A nanobody binding this site on a galectin from Myrmicinae ants has to cover a surface made mostly of beta strands, where greasy side chains lie among polar ones. Burying the greasy groups pays only if the shapes match and any polar groups buried with them find hydrogen-bond partners.

Target: MTVDIGSKFRVGARLFIAGRLKLLPHSFYVNLQKGKAIYPHPVIPLHLNPRFLYGTSAPYVVMNCWNNGVWSHEERHQGHLSWMPGRDFLLTIRCEYEGYTIWLGNKMIGEFKHRLQSSIADTLRISGDVVLYQLSMSYA

Starting nanobody: QVQLVESGGGLVQPRGSLRLSCAASGFKLRFGFTSWYRQAPGKEREMVSTIQFLIDSTNYSDSVKGRFTISRDNAKNTVYLHMNSLKPEDTAVYYCNALHFFESPWGQGTQVTVSS

Structure prediction before any mutation:
């Protein structure tokens, strides 16, 4: 899924992703990116990549950004993630002054300090082992 | 086009009960947030209760906590506000608001009047 978000995802915005994990998921990702391109990679201020590896290990989340033809340093979060294969979820990305906070239901599961200005992203892309129900955005 | 329609308002005695309904058309409530707000004469609109339909997460303002209950019916695409132990200070126009993509549609409101 690729959605034009224009300038809407700025500091104070909350992006809500309502979906369901597939029964035997490998991974999915959420990109906040400049433009609709897949390859070569556009500028990606936030790449959010939950990994499940077909259940061969505990789930974890990888976050990074892409600029100037390279990935930056990865951040990994392996805490007590409550992802359930085949179950509905609400994933929230909050754009804060200092970075993004990532929420699963009511629990924060990670954070990613801004490395690129969030205003660069005008496109939301979601791909992988998920069924998407709805996207929505609000401002706090 | 998306639309919300509130109903169920009216005149009720103190300590009475009332059920408000908010029916959505043009979109489904079952994946998102829906909220009740109220506005008394001369006051700003204030949040009363919120529900996230998918994860069944609810929240209430302190002024109504323990007296009001928000609930849903996915088959009817409807959210309810069950109001108990009503007080004169609950007198207001009650509005429904939903979050749908990048818009936040409002209903036209329903009047609730609590009198002695």
């Amino acid at each position: 899924m690729t959605v034009d978000i224009g300038s809407k995802f700025r500091v104070g915005a909350r992006l809500f992703i309502a979906g369901r994990l597939k029964l035997l998921p490998h991974s999915f990702y959420v990109n906040l990116q400049k433009g609709k391109a897949i390859y070569p990679h556009p500028v990606i201020p936030l790449h959010l990549n939950p990994r499940f590896l077909y259940g061969t290990s505990a789930p974890y989340v990888v976050m990074n950004c892409w600029n100037n033809g390279v990935w930056s340093h990865e951040e990994r979060h392996q805490g007590h993630l409550s992802w359930m294969p085949g179950r509905d979820f609400l994933l929230t990305i909050r754009c804060e002054y200092e970075g993004y906070t990532i929420w699963l239901g009511n629990k924060m599961i990670g954070e990613f300090k801004h490395r690129l200005q969030s205003s660069i992203a005008d496109t939301l892309r979601i791909s992988g082992d998920v069924v998407l129900y709805q996207l929505s955005m609000s401002y706090a | 086009q998306v639309q919300l329609v509130e109903s169920g308002g009216g005149l009720v005695q103190p300590r009475g009960s009332l059920r408000l309904s908010c029916a959505a058309s043009g979109f489904k409530l079952r994946f998102g947030f829906t909220s009740w707000y109220r506005q008394a004469p001369g006051k700003e609109r204030e949040m009363v209760s919120t529900i996230q339909f998918l994860i069944d997460s609810t929240n209430y303002s302190d002024s109504v906590k323990g007296r009001f209950t928000i609930s849903r019916d996915n088959a009817k695409n409807t959210v309810y506000l069950h109001m108990n132990s009503l007080k004169p200070e609950d007198t207001a126009v009650y509005y429904c608001n939903a979050l749908h993509f990048f818009e936040s549609p409002w209903g036209q409101g329903t009047q609730v009047t609590v009198s002695s």

All structures and effects on binding described here are computer predictions, with no bench measurements behind them. Residues are numbered sequentially along each chain, without an antibody numbering scheme.

In the starting model, the binder's CDR1 lays F31 on target Y133 and Q134, and F33 on target F16 and L90. CDR2 gathers around the target's D88, L90 and N106, while CDR3 follows the strand from L135 to S138. Each mutant is built from the best design so far and compared with it.

## Mutant 1

With F31->H and I55->L, the nanobody is a far poorer predicted binder, and both mutations are dropped. F31 had rested on target Y133 and Q134, and I55 on target L90 and G105. Histidine is more polar than phenylalanine and leucine branches differently from isoleucine, but the mutant has no reliable pose to show which matters.

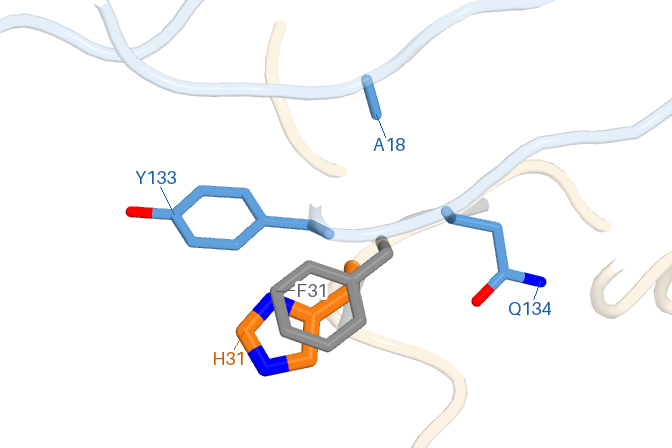
F31->H near target A18, Y133 and Q134, with the old side chain gray, the new one orange and the target blue. Each close-up shows one of several predicted models, with close polar atoms joined by dashes; the description keeps to bonds found in a majority of the models.

## Mutant 2

Q52->Y with L99->Q comes out far behind in the prediction and is discarded. Q52 had touched target L90, and L99 target F16 and S138. The model cannot place this mutant with confidence. Tyrosine may crowd L90, or a polar amide may be a poor substitute for leucine against the F16 ring.

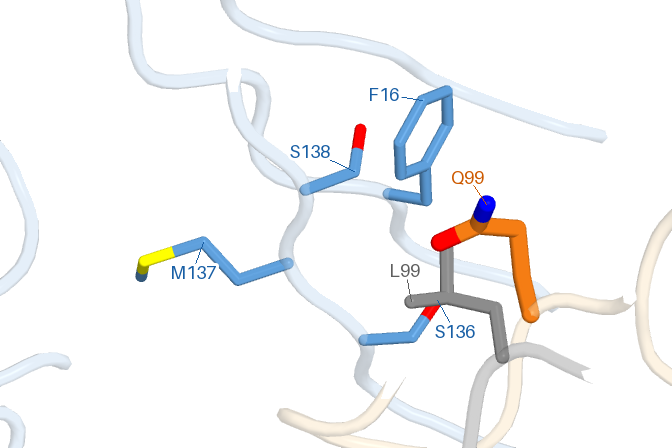
L99->Q beside target F16, S136, M137 and S138.

## Mutant 3

Combining L54->Y and F101->H gives a much poorer predicted binder, so the starting design stays. L54 had nestled among target A18, D88 and Y133, where tyrosine may be too big. F101 had covered target L135 and made a backbone-to-backbone hydrogen bond with M137. Without a trustworthy new pose, neither mutation can be singled out.

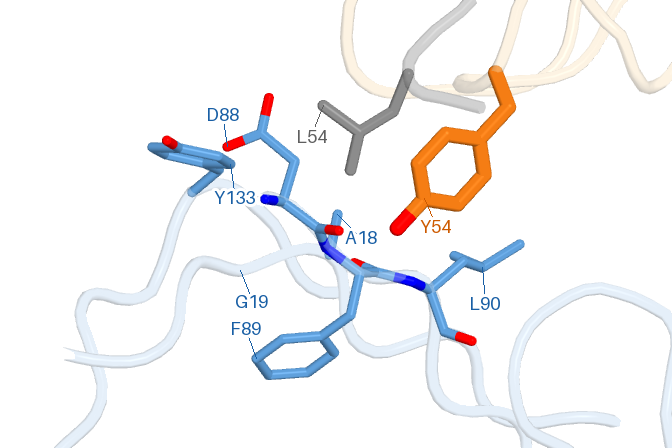
L54->Y laid onto the earlier design's pose, near target A18, D88, L90 and Y133.

## Mutant 4

H100->F plus F101->R comes out ahead in the prediction and becomes the best design so far. H100 only grazed target Q134, whereas F100 sits against it. R101 gives up the packing on target L135 but keeps the backbone bond to M137, and binder F102 loses touch with target K8. The gain may come from the new ring contact or from a side chain at 101 that is comfortable in water.

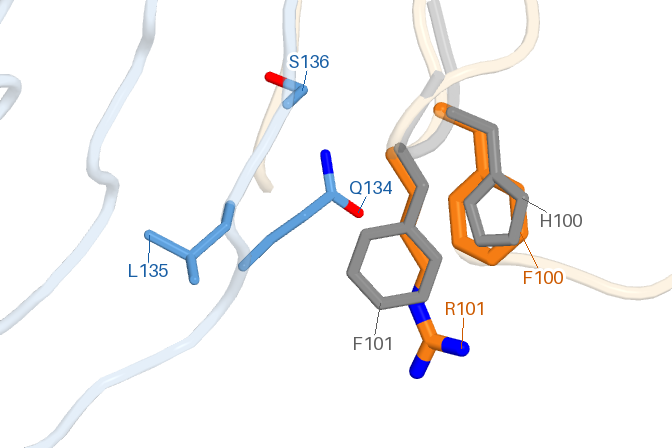
F101->R and H100->F along target Q134, L135 and S136.

## Mutant 5

L54->I with E103->K leaves the prediction about level, and neither is kept. I54 still meets target D88 and Y133 but trades A18 for F89, seemingly an even exchange. Binder position 103 has no lasting target contact with either charge.

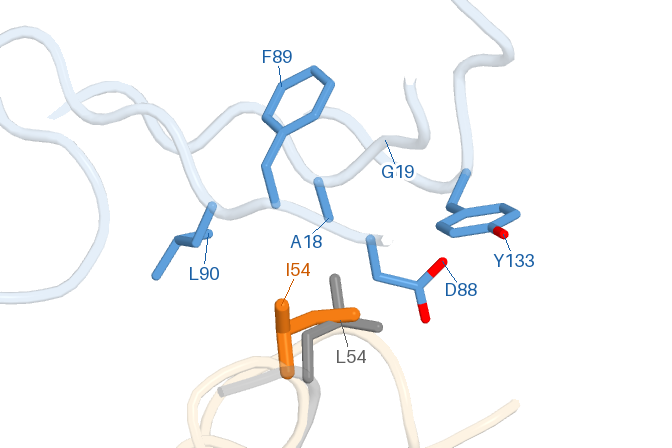
L54->I among target A18, D88, F89 and Y133.

## Mutant 6

The mutant carrying Q52->L and L54->F falls far behind in the prediction and is set aside. L52 still touches target L90, and F54 adds F89 and L90 to the old leucine's partners. However, binder F33 and I55 both lose L90. The larger ring may be displacing its neighbors, so a residue that touches more need not improve the interface.

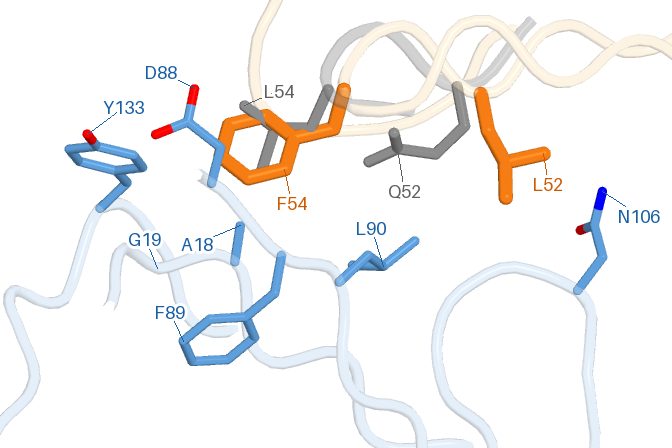
L54->F and Q52->L around target A18, D88, F89, L90 and Y133.

## Mutant 7

F53->S together with L54->I makes a better predicted binder, and both are carried forward. I54 now lies on target A18, D88 and F89, letting go of Y133. Binder R101 gains a backbone bond with target L135 and F102 regains K8, although F33 loses L90 and L99 loses S136 and M137.

Neither residue at 53 holds a steady contact. Since L54->I brought no gain in mutant 5, the serine may help indirectly, perhaps by letting CDR2 settle differently, but it is never tested alone.

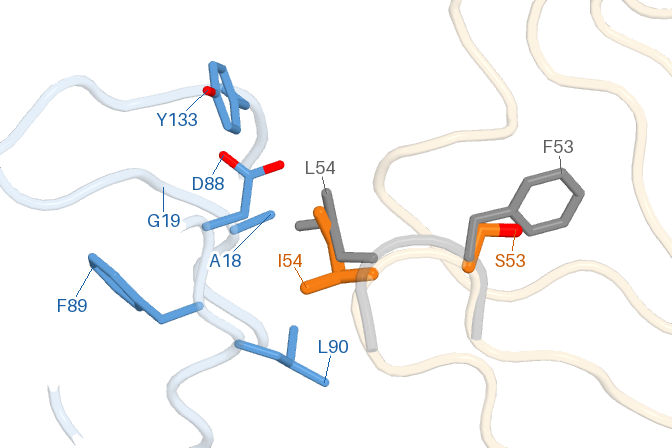
L54->I and F53->S near target A18, D88, F89 and Y133.

## Mutant 8

G32->D and F102->L yield a far poorer predicted binder and are not retained. G32 had only brushed target Q134, while F102 had spanned target V3, I5, K8 and M137. No dependable pose emerges. Aspartate could strain a loop that needs glycine's flexibility, and leucine may cover too little of the ring's patch.

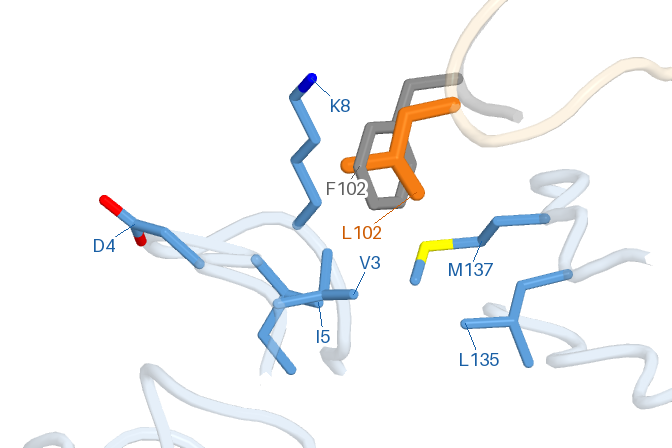
F102->L facing target V3, I5, K8 and M137.

## Mutant 9

Pairing Q52->M with F102->L also lands far behind in the prediction, leaving the best design so far in place. M52 keeps target L90, and binder F33 regains it. L102 reaches target I5 and M137 but misses V3 and K8. That supports the idea that this patch needs a broad ring, though the methionine may share the blame.

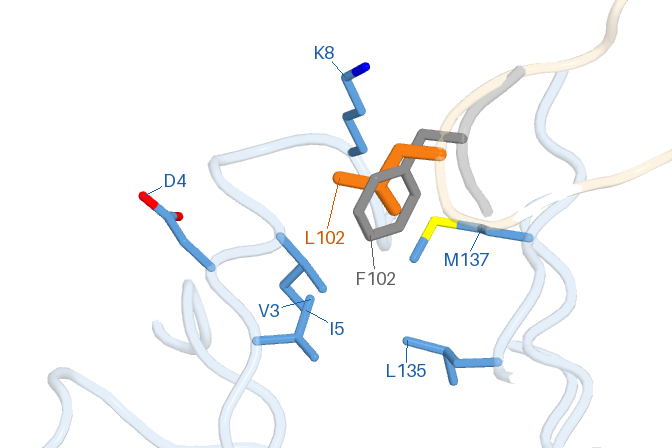
F102->L against target V3, I5, K8 and M137.

## Mutant 10

With K28->H and R101->S, the design comes out behind in the prediction, and the pair is dropped. Either residue at 28 just skims target Q134. S101 preserves the backbone bonds to target L135 and M137, and binder L99 picks up S136 and M137. These contacts do not explain the decline; lost positive charge is one possibility.

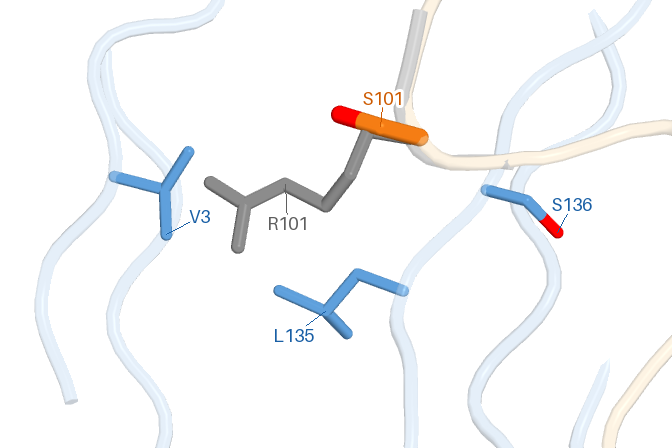
R101->S near target V3, L135 and S136.

## Mutant 11

L99->F with F100->G is a much poorer predicted binder and goes no further. The binder's L99 had pressed on target F16 and S138, and its F100 on Q134. The new pose is too uncertain to read. A ring at 99 may not fit, while glycine at 100 removes the side chain and could loosen the backbone next to the strand pairing.

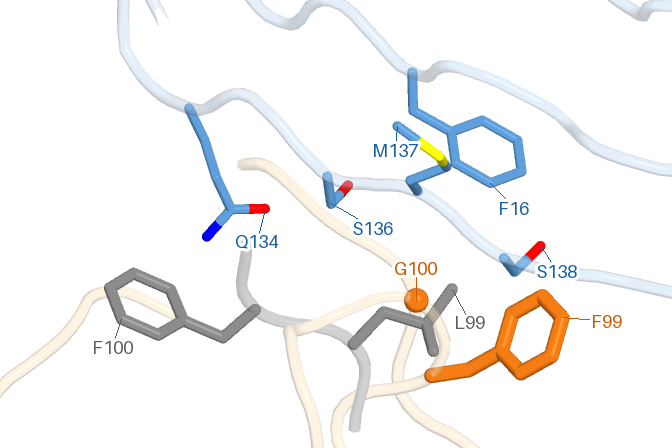
L99->F and F100->G by target F16, Q134, S136 and S138.

## Mutant 12

Q52->L and F100->Y put the design far behind in the prediction, so neither stays. Both new residues keep their target partners, L90 and Q134, and binder L99 gains S136 and M137. But I54 loses target F89, I55 loses L90, and R101 loses its backbone bond with L135. I55 also left L90 in mutant 6, which hints that the shared Q52->L disturbs CDR2.

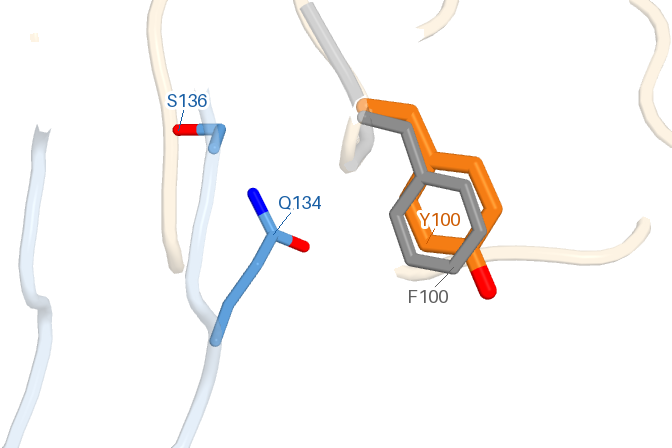
F100->Y beside target Q134 and S136.

## Mutant 13

The combination of S57->Y and F102->V is a far poorer predicted binder and is rejected. S57 had been in light contact with target N106, and Y57 finds no stable partner. V102 scarcely reaches target M137 and abandons V3, I5 and K8. Binder F33 recovers L90, which apparently cannot make up for the uncovered patch.

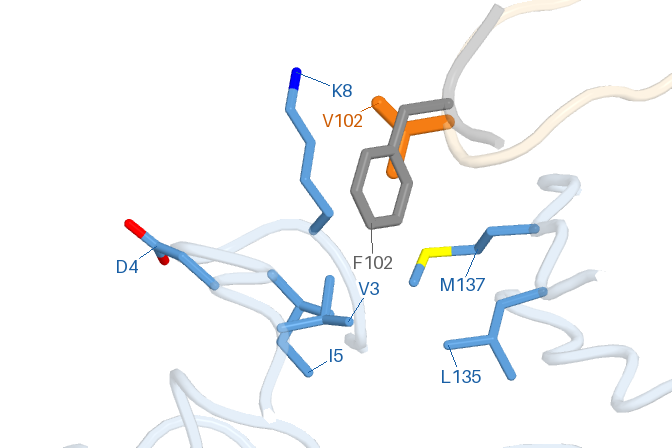
F102->V opposite target V3, I5, K8 and M137.

## Mutant 14

F33->Y with S104->N comes out ahead in the prediction and takes over as the best design so far. Y33 stays on target F16. Where S104 had no regular partner, N104 hydrogen-bonds to the backbone of target M137. Binder F102 also gains a backbone hydrogen bond to target Y139, while L99 loses S138. Asparagine's longer reach plausibly secures this end of CDR3, although the tyrosine may contribute too.

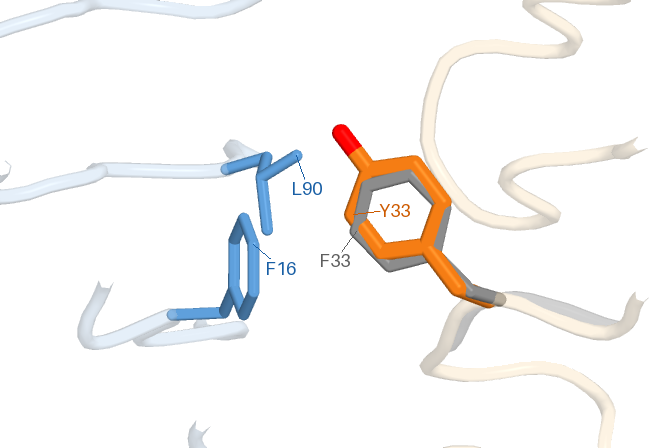
F33->Y next to target F16 and L90.

## Mutant 15

K28->R plus R101->G makes a poorer predicted binder, and both are left out. Like lysine, R28 hardly meets target Q134. G101 keeps the backbone bond with target M137 but loses the one with L135, and binder F102 loses its bond to Y139. Glycine may make the loop too flexible, although serine's result suggests that arginine offers something beyond these bonds.

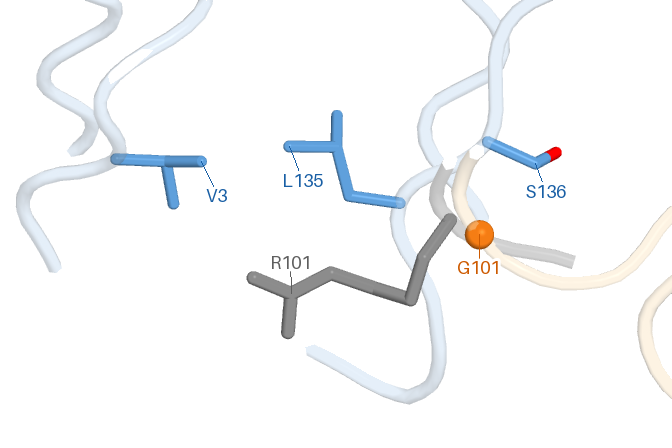
R101->G alongside target V3, L135 and S136.

## Mutant 16

K28->T and F31->Y make little difference to predicted binding and are not adopted. Position 28 remains at the fringe of target Q134, and Y31 rests on Y133 and Q134 as phenylalanine did, so the added hydroxyl seems tolerated. Losing the lysine at no evident cost also points toward position 101 as the trouble in mutants 10 and 15.

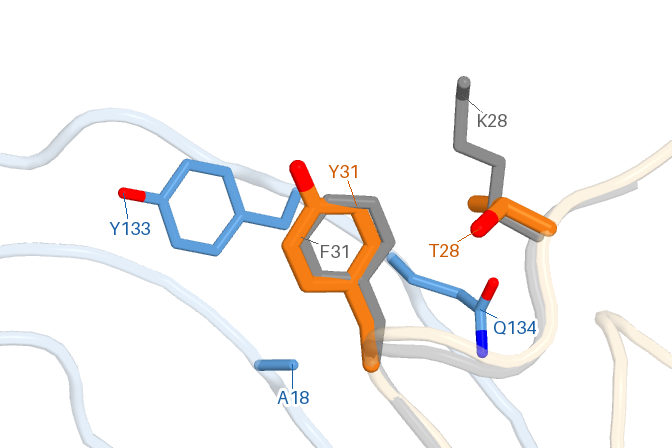
F31->Y and K28->T near target A18, Y133 and Q134.

## What the predictions favor

The overall best is mutant 14, which carries F33->Y, F53->S, L54->I, H100->F, F101->R and S104->N. It is a far better predicted binder than the starting nanobody, and its interface is modelled with confidence.

Final nanobody: QVQLVESGGGLVQPRGSLRLSCAASGFKLRFGYTSWYRQAPGKEREMVSTIQSIIDSTNYSDSVKGRFTISRDNAKNTVYLHMNSLKPEDTAVYYCNALFRFENPWGQGTQVTVSS

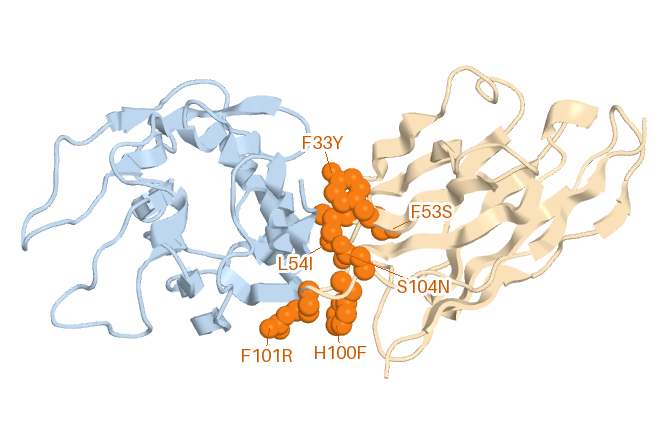
The final complex, with the target pale blue, the binder pale orange and side chains that differ from the start as orange spheres.

Because the mutations came in pairs, the preferences at single positions are inferences. In CDR3, the predictions favor backbone pairing between binder 101 and target L135 and M137, with arginine preferred to serine or glycine. On either side they favor phenylalanine: F100 on target Q134, and F102 across V3, I5, K8 and M137. N104 adds an amide that reaches the M137 backbone.

Target F16 is best met by a leucine at binder 99 and an aromatic ring at 33, while Y133 and Q134 accept phenylalanine or tyrosine at 31. In CDR2, the favored arrangement is Q52 and I55 on target L90, a medium-sized aliphatic residue at 54 against D88 and F89, and serines at 53 and 57, the latter hydrogen-bonding to N106.

The predictions argue against shrinking F102, putting a ring at 54, placing glycine at 100 or 101, and replacing Q52 or L99. Even where a greasy replacement keeps or extends its own contacts, it is worth checking that its neighbors keep theirs and that the backbone pairing survives.